# Antibody Fv substitutions against ribosomal protein uS17

A loop glutamate, met by both antibody chains, marked the binding site on bacterial small ribosomal subunit protein uS17. All structures and binding effects described here were evaluated computationally, not measured.

Target: MSDKAKQMLQKSGISTFVGKVISDKMDKTVVVEVTRLFKHPVYGKVVKRTKNFKVHDEGNAAIVGDVVEFKECRPISKSKHATLIKVLPKS

Starting Fv: VH: EVQLQESGAELMKPGASVKISCKATGYTYRIPIFEWIKQRPGHSLEWIGEINTVRGKIYYNEKVKGKVTFTADASSNTAYMQLSSLTSEDSAVYYCARVYTAMEYWGQGTTLTVSS VL: DIELTQSPATLSVTPGDSVSLSCRASQSDDIELHWYQQKSHESPRLLIKYDDILESGIPSRFSGSGSGTDFTLSINSVETEDFGVYFCQQSDSKPKTFGGGTKLDIK

Computed backbone of the complex, before any changes:
């Protein structure tokens, strides 16, 4: 794979997220919970943060409990700025 | 590997109805949506609509309202498209496709010929 | 409906040439575009999804770019198996729509 192709793939992958589907009730939309761990800048201990994303699921491929990869996209609606890349295999 | 097998070529008279099938096999993960696409000779691809076989949701292209009816049989993983009141403008190849994120999987196409 | 205008209608090239195919959308925003290849007597095949993501199994000589209303499919060093018709497609708005196609011919 050329350096340009690797750079393009990294650029596309920089904005990708992995999370767990917590709602699949809306048509072509899932809610995905992303949990991140990071070191608190003041206290130095590891803390957990969660954020929910409304993710476009054109194929209705994801259901609650799935782990999915998604990317940020241009606004599809006021609340939906992400689209599904794939449903990850179960571990 | 997902495979889509469509029903065979059809030769029909004007005014008749035809039902085209699309059977999915090799299904290893959830892809509930079947798409239907029309291609007349020398023309581009035209989206007819889609059916979600799990939720029952159907979308039709407004241009084909009243012409087309989608049904499905979940037990056989088969989608159907019925075309009514056939005219020569319905002569085309009809594809089914499955959407994961885009139209990743396509049937082989069903050729419909409507002639007087 | 979102109209997709592809240009040129036909592109005649020699194997080894690099080419760019254009797709322009009638609306200014919020278009994510997919690209398909159709060889004679075959079903379409997905090449690129979401503007620039290469589908698994597609050669890396294919790439997609663009945003807003202007999108490009690039083929670096065309091979003989690449001749056929290329379609862009949007799914952000119903009805889903395809461009008119660009035919890639051998010179």
């Amino acid at each position: 794979m050329s350096d340009k192709a690797k750079q393009m793939l990294q650029k596309s992958g920089i904005s990708t997220f992995v999370g767990k589907v917590i709602s699949d009730k809306m048509d072509k939309t899932v809610v995905v919970e992303v949990t991140r761990l990071f070191k608190h800048p003041v206290y130095g201990k590891v803390v957990k943060r969660t954020k929910n994303f409304k993710v476009h699921d054109e194929g209705n491929a994801a259901i609650v409990g799935d782990v999915v990869e998604f990317k940020e996209c241009r606004p599809i609606s006021k609340s939906k700025h992400a689209t599904l890349i794939k449903v990850l295999p179960k571990s | 590997e997902v495979q889509l097998q469509e029903s065979g070529a059809e030769l029909m008279k004007p005014g008749a109805s035809v039902k085209i099938s699309c059977k999915a096999t090799g299904y290893t993960y959830r892809i509930p949506i079947f798409e239907w696409i029309k291609q007349r000779p020398g023309h581009s691809l035209e989206w007819i609509g889609e059916i979600n076989t799990v939720r029952g949701k159907i979308y039709y292209n407004e241009k084909v309202k009243g012409k087309v009816t989608f049904t499905a049989d979940a037990s056989s993983n088969t989608a159907y498209m019925q075309l009514s009141s056939l005219t020569s403008e319905d002569s085309a190849v009809y594809y089914c496709a499955r959407v994961y994120t885009a139209m990743e999987y396509w049937g082989q196409g069903t050729t419909l010929t409507v002639s007087s | 409906d979102i109209e997709l205008t592809q240009s040129p209608a036909t592109l005649s090239v020699t194997p080894g040439d690099s080419v760019s195919l254009s797709c322009r959308a009638s609306q200014s925003d919020d278009i994510e575009l997919h690209w398909y290849q159709q060889k004679s007597h075959e079903s379409p095949r997905l090449l690129i999804k979401y503007d620039d993501i290469l589908e698994s199994g597609i050669p890396s000589r294919f790439s997609g770019s663009g945003s807003g209303t202007d999108f490009t499919l690039s083929i670096n060093s065309v091979e003989t198996e690449d001749f056929g018709v290329y379609f862009c497609q949007q799914s952000d708005s119903k009805p889903k729509t395809f461009g008119g196609g660009t035919k890639l011919d051998i010179k």

Numbering is sequential along each chain, and residues without a chain label belong to the target. That glutamate, Glu58, initially formed salt bridges with light-chain Lys94 and Lys96. Each mutant was built on and compared with the baseline, the best design up to that point.

1. Light-chain Asp30→Tyr replaced a CDR-L1 residue that only grazed Arg74. The resulting complex was predicted to be tighter than the baseline's. The tyrosine packed against Arg74, and light-chain Glu32 gained a salt bridge to Lys71. A broad ring probably suited the arginine's long side chain better than a short carboxylate. The substitution was kept.

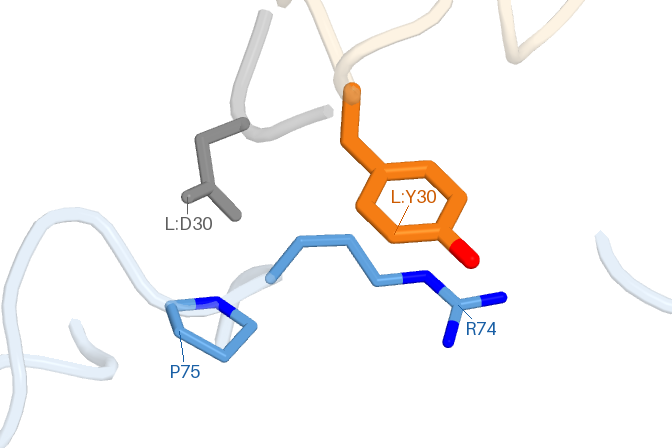
Light-chain Asp30→Tyr beside Arg74 and Pro75, with the old side chain gray, the new one orange and target residues blue. Here and below, any dashes link polar atoms that lie close in one sampled model; a bond that most other predictions lack is treated as absent in the text.

2. Heavy-chain Tyr29→Phe (CDR-H1) and light-chain Leu33→Val (CDR-L1) changed two residues without lasting target contacts. The mutant was classed as affinity-enhancing in the prediction. Neither new residue engaged the target, so the contacts did not explain the gain. Both were carried forward.

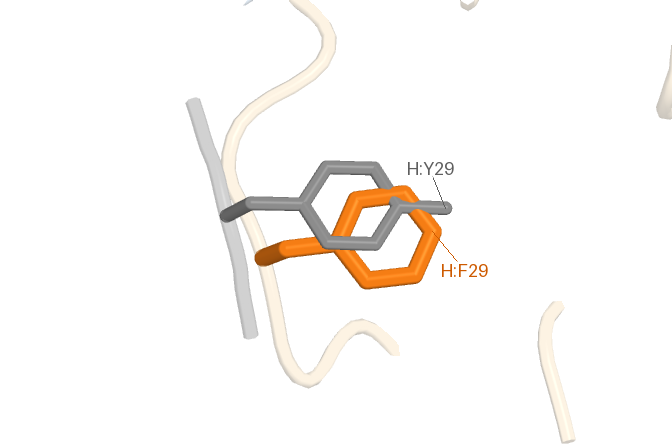
Heavy-chain Tyr29→Phe, with no target residue near enough to draw.

3. Heavy-chain Tyr100→Glu (CDR-H3) accompanied light-chain Tyr50→Ser (CDR-L2). The first tyrosine had packed against Ala61, Lys86 and Val87 and hydrogen-bonded to the Gly59 and Val87 backbones; the second had rested on Lys71 and Thr83. Given these substitutions, greatly diminished binding was expected. No reliable pose emerged, plausibly because two packing rings were lost at once.

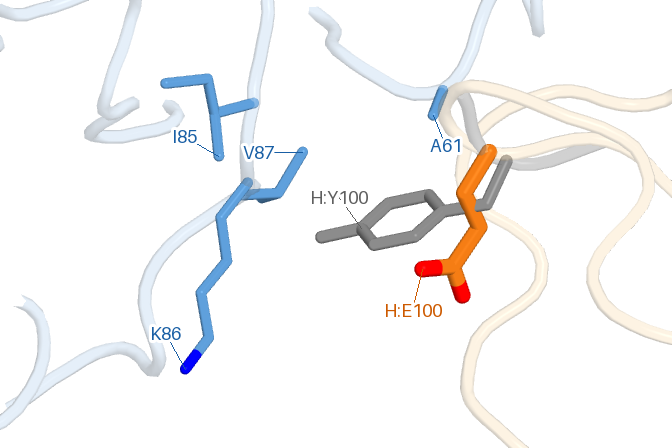
Heavy-chain Tyr100→Glu overlaid on the earlier pose, near Ala61, Ile85, Lys86 and Val87.

4. Heavy-chain Glu50→Trp and Lys57→Asn altered CDR-H2, where the glutamate had paired with Lys28, despite lying near Glu58, and the lysine had brushed Asp27. The modelled complex was much looser. The pose shifted, neither new residue held a contact, and hydrogen bonds to Asp27 and Asn60 vanished. Exchanging a salt bridge for a bulky indole may have contributed.

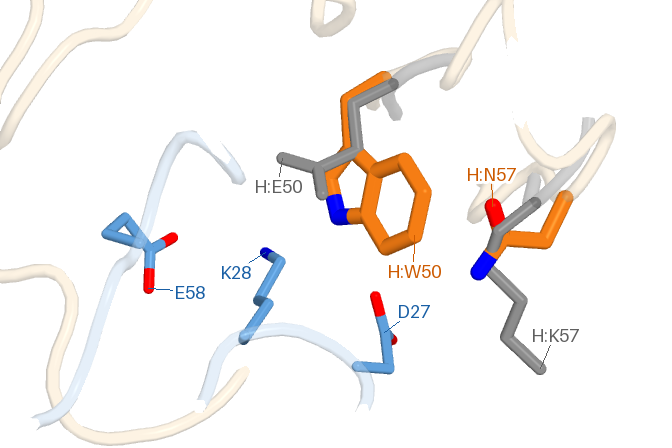
Heavy-chain Glu50→Trp and Lys57→Asn near Asp27, Lys28 and Glu58.

5. Heavy-chain Val99→Lys (CDR-H3) and light-chain Ile53→Gln (CDR-L2) replaced nonpolar residues lying against Glu58 and Gly59, and Ile14 and Ile85, respectively. The predicted classification was strongly affinity-reducing. The antibody could not be placed with confidence. Polar groups were perhaps costly to bury at these spots, even with an acid near the lysine.

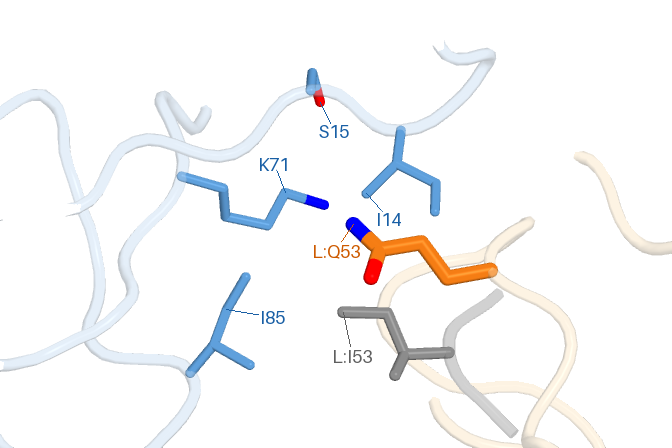
Light-chain Ile53→Gln near Ile14, Ser15, Lys71 and Ile85.

6. Heavy-chain Arg55→Tyr (CDR-H2) was combined with light-chain Tyr50→Phe. The arginine had hydrogen-bonded to the Asp24 backbone, and the tyrosine had packed against Lys71 and Thr83. Binding was expected to fall sharply. The new residues kept those contacts, and others formed at Asp27. However, heavy-chain Tyr59 lost its bond to Asp27, and heavy-chain Tyr100 lost Lys86 packing and its Val87 bond, which may have outweighed the gains.

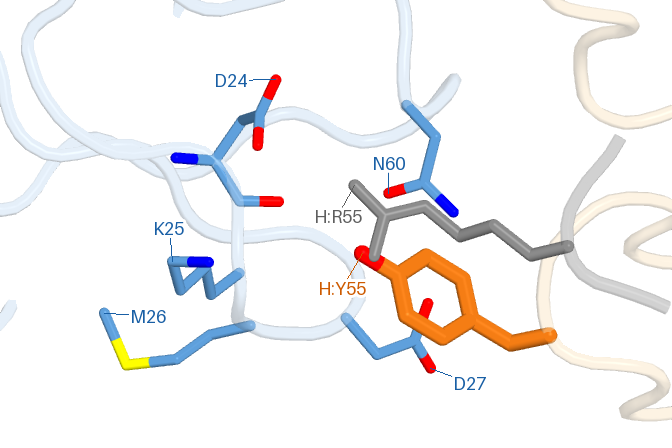
Heavy-chain Arg55→Tyr beside Asp24, Lys25, Met26, Asp27 and Asn60.

7. Light-chain Ser91→Leu enlarged a CDR-L3 residue in marginal contact with Glu58. The complex was predicted to be looser. Leucine came no closer to engaging Glu58. Heavy-chain Arg30 traded its Asn60 backbone bond for an Asp66 salt bridge, and heavy-chain Tyr100 lost its Gly59 bond, suggesting that the bulk disturbed neighboring loops.

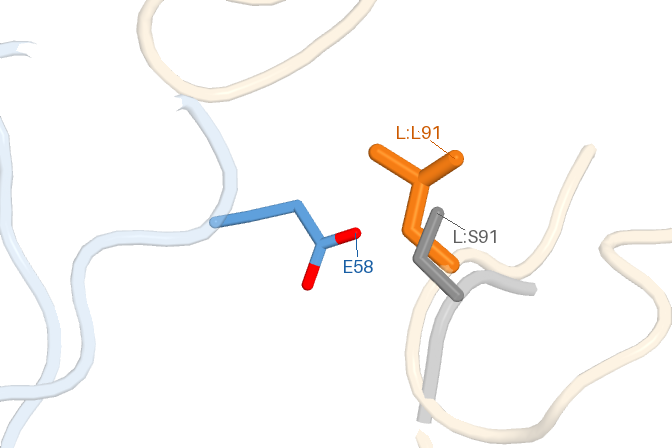
Light-chain Ser91→Leu beside Glu58.

8. Heavy-chain Arg30→Lys (CDR-H1) was paired with light-chain Ser91→Leu. The arginine had bonded to the Asn60 backbone and packed against Ile63, while the serine had grazed Glu58. This mutant was predicted to be strongly affinity-reducing. The lysine held no stable contact. Since the leucine alone had cost less, positive charge apparently could not replace arginine's reach and hydrogen-bonding capacity.

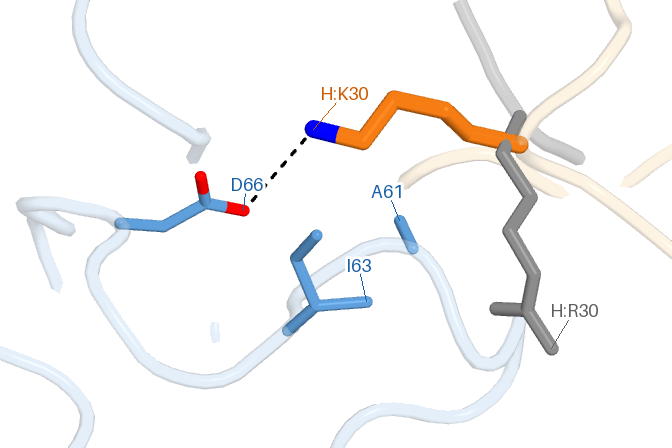
Heavy-chain Arg30→Lys near Ala61, Ile63 and Asp66, with the old binder overlaid on the new pose.

9. Light-chain Glu32→Thr (CDR-L1) and Asp92→Pro (CDR-L3) removed acids salt-bridged to Lys71 and Arg74, respectively. Given the pair, improved binding was expected. Threonine packed against Arg74 and Ile76, proline against His56 and Ile76, and light-chain Tyr30 moved from Arg74 onto Ile76 and Ser77. Covering the hydrophobic Ile76 probably outweighed the lost ion pairs. Both substitutions entered the baseline, their separate contributions unknown.

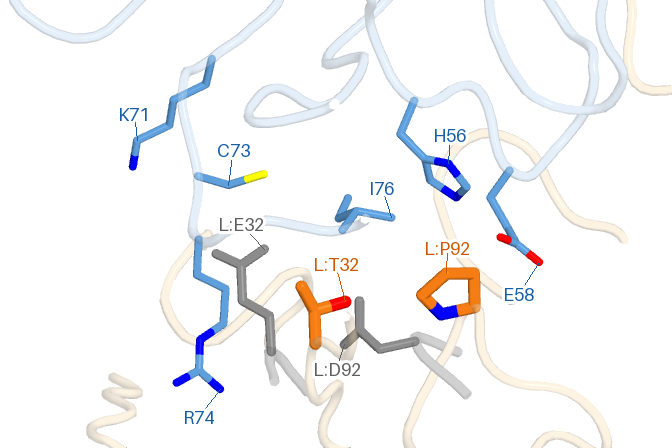
Light-chain Glu32→Thr and Asp92→Pro near His56, Lys71, Arg74 and Ile76.

10. Heavy-chain Tyr100→His changed the ring that touched Ala61 and Lys86 and bonded to the Val87 backbone. The modelled complex was looser. Histidine retained Lys86 and made a backbone bond with Gly59, but lost Ala61 and Val87. The smaller ring, lacking a hydroxyl, seemed unable to span the site.

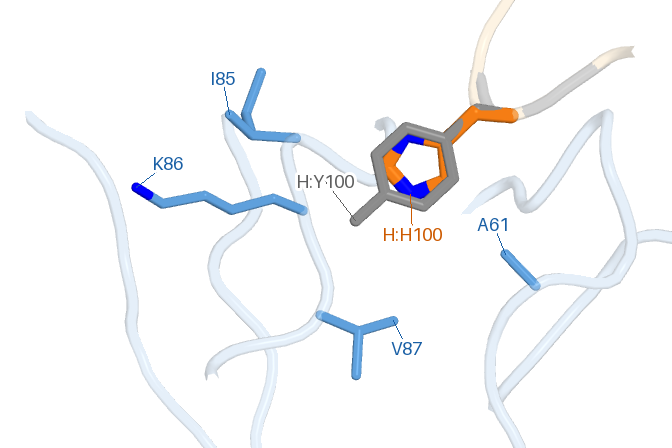
Heavy-chain Tyr100→His near Ala61, Ile85, Lys86 and Val87.

11. Light-chain Tyr30→Ser removed a ring lying along Pro75, Ile76, Ser77 and Lys78. The predicted effect was affinity-reducing. Serine only skimmed Pro75 and Ile76, and light-chain Thr32 and Tyr50 also lost Ile76. The ring likely supported the packing around it as well as covering the loop.

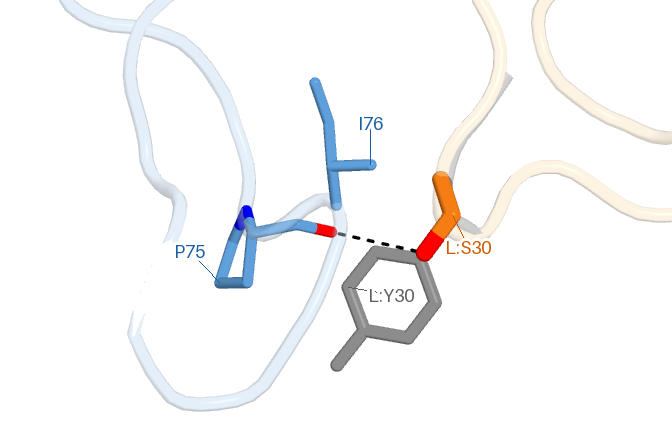
Light-chain Tyr30→Ser near Pro75 and Ile76, with the old binder overlaid on the new pose.

12. Heavy-chain Arg30→Gly and light-chain Tyr50→Leu replaced the arginine on Asn60 and Ile63 and the tyrosine now on His56, Ile76 and Thr83. Diminished binding was expected. Glycine merely brushed Ala61. Leucine kept Thr83 and bonded to Lys71 through its backbone, but left His56 and Ile76. Lost coverage at either position could have been responsible.

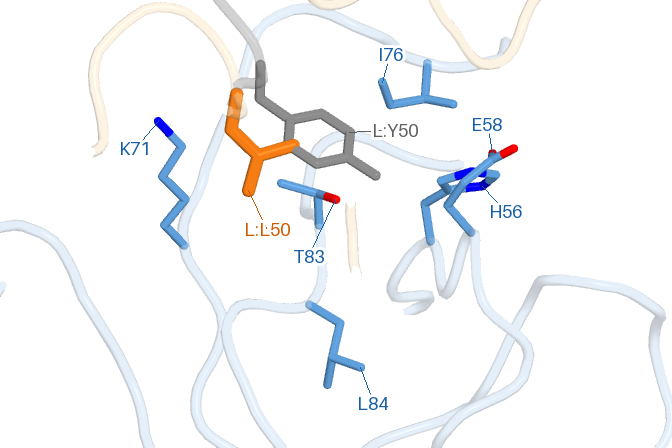
Light-chain Tyr50→Leu near His56, Lys71, Ile76 and Thr83.

13. Light-chain Asp29→Ile and Thr32→Tyr altered CDR-L1, where the aspartate had no regular partner and the threonine lay against Arg74 and Ile76. The complex was predicted to be far looser. Isoleucine remained unengaged, the new tyrosine met Thr83, and the pose moved, separating light-chain Tyr30 from Ile76, Ser77 and Lys78. The added ring may have been too large for threonine's place.

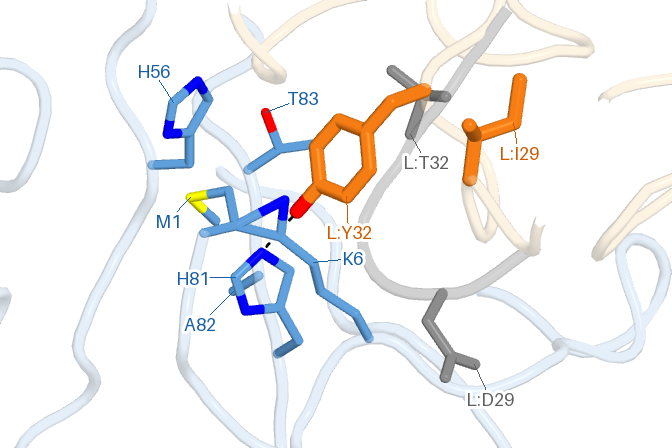
Light-chain Thr32→Tyr and Asp29→Ile near His56, His81, Ala82 and Thr83, with the old binder overlaid on the new pose.

14. Heavy-chain Arg30→Leu and light-chain Tyr30→Asp replaced the residues contacting Asn60 and Ile63, and Pro75 through Lys78, respectively. The prediction classed the mutant as strongly affinity-reducing. No dependable pose was found. The starting design had bound in the model with this aspartate, so the leucine or the intervening substitutions probably contributed.

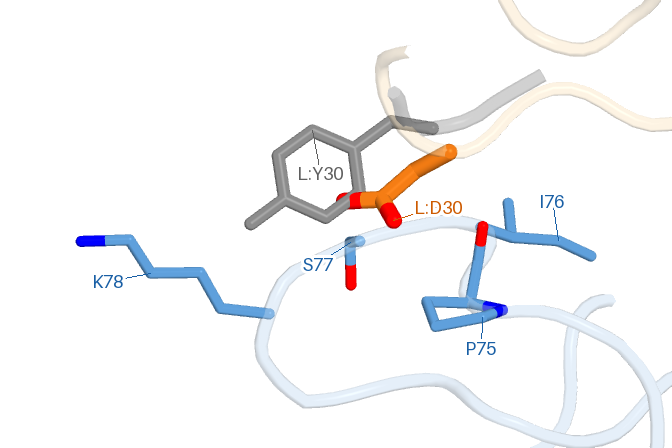
Light-chain Tyr30→Asp overlaid on the earlier pose, beside Pro75, Ile76, Ser77 and Lys78.

15. Heavy-chain Pro32→Ser changed a CDR-H1 residue resting against Asn60. Binding was expected to be essentially unaltered. Serine lightly touched Gly59 and Asn60, while heavy-chain Arg30 switched from Asn60 to the Ala61 backbone and Asp66, perhaps compensating. The baseline retained proline.

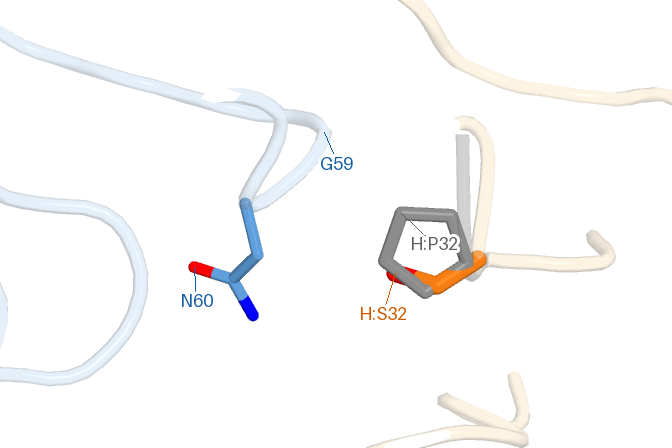
Heavy-chain Pro32→Ser beside Gly59 and Asn60.

16. Light-chain Tyr30→Ser and Pro92→Tyr replaced the ring along Pro75 through Lys78 and the proline against His56 and Ile76. The modelled complex was looser. Serine bonded to the Pro75 backbone and the new tyrosine packed against Ile76, but light-chain Thr32 lost Arg74 and Ile76. A ring in CDR-L3 evidently did not make up for the one removed from CDR-L1.

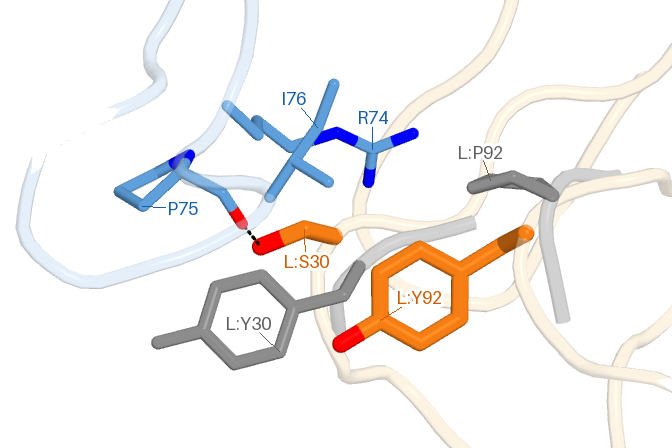
Light-chain Tyr30→Ser and Pro92→Tyr near Arg74, Pro75 and Ile76, with the old binder overlaid on the new pose.

17. Heavy-chain Phe29→Gly and Thr101→His changed a CDR-H1 residue without steady contacts and a CDR-H3 residue packed against Leu84 and Ile85. The predicted classification was affinity-reducing. Histidine kept that packing and bonded to both backbones, but heavy-chain Val99 lost Gly59 and heavy-chain Tyr100 lost Lys86. Histidine may have crowded its neighbors, or glycine, still without contacts, may have loosened CDR-H1.

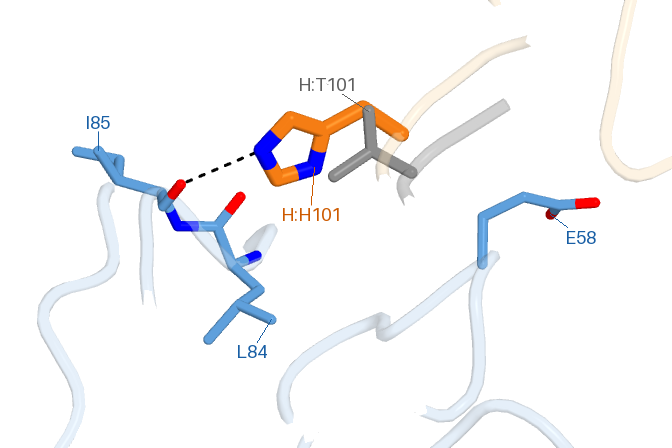
Heavy-chain Thr101→His near Glu58, Leu84 and Ile85.

18. Light-chain Ser28→Lys and Ile31→Val changed CDR-L1 residues that grazed Arg74 and, for the isoleucine, Pro75. Given both, little change in binding was expected. The new residues stayed equally peripheral, which probably explained the tolerance, although light-chain Thr32 lost Ile76 and light-chain Pro92 lost His56. Neither substitution was kept.

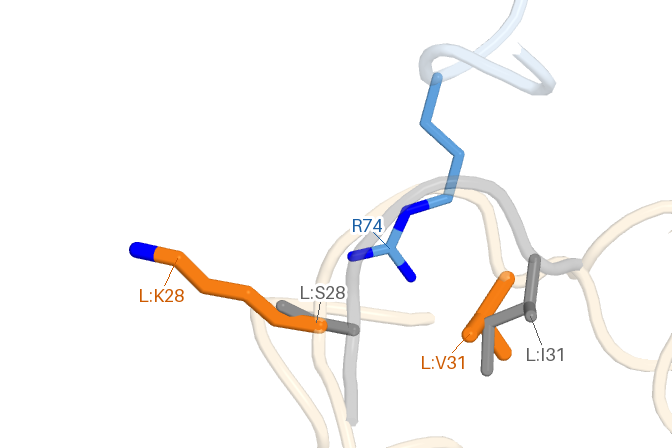
Light-chain Ile31→Val and Ser28→Lys near Arg74.

The best design was mutant 9, carrying heavy-chain Tyr29→Phe and light-chain Asp30→Tyr, Glu32→Thr, Leu33→Val and Asp92→Pro. It had a confidently modelled interface and was predicted to bind far better than the starting Fv.

Final Fv: VH: EVQLQESGAELMKPGASVKISCKATGYTFRIPIFEWIKQRPGHSLEWIGEINTVRGKIYYNEKVKGKVTFTADASSNTAYMQLSSLTSEDSAVYYCARVYTAMEYWGQGTTLTVSS VL: DIELTQSPATLSVTPGDSVSLSCRASQSDYITVHWYQQKSHESPRLLIKYDDILESGIPSRFSGSGSGTDFTLSINSVETEDFGVYFCQQSPSKPKTFGGGTKLDIK

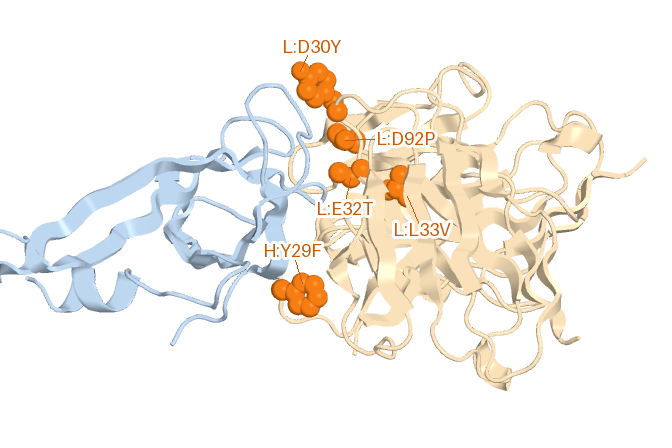
The final complex, with the target pale blue, the binder pale orange and side chains differing from the start as orange spheres.

The predictions favored uncharged packing around target Ile76: a large ring at light-chain 30 and compact residues at light-chain 32 and 92, alongside light-chain Tyr50. Charge pairing remained nearby, with light-chain Asp51 meeting Arg74 and Asp52 meeting Lys71, though neither was varied. In the heavy chain, they favored tyrosine at 100 to reach Ala61, Lys86 and Val87, and arginine at 30 against Asn60 and Ile63. Heavy-chain Glu50, Arg55, Val99 and Thr101 and light-chain Ile53 also appeared worth keeping, but were changed only in pairs.

The predictions disfavored shrinking the contacting tyrosines and adding bulk at light-chain 91. Less certainly, they disfavored a ring at light-chain 32 or heavy-chain 50, and polar replacements for heavy-chain Val99 and light-chain Ile53. New hydrogen bonds generally did not compensate for lost packing.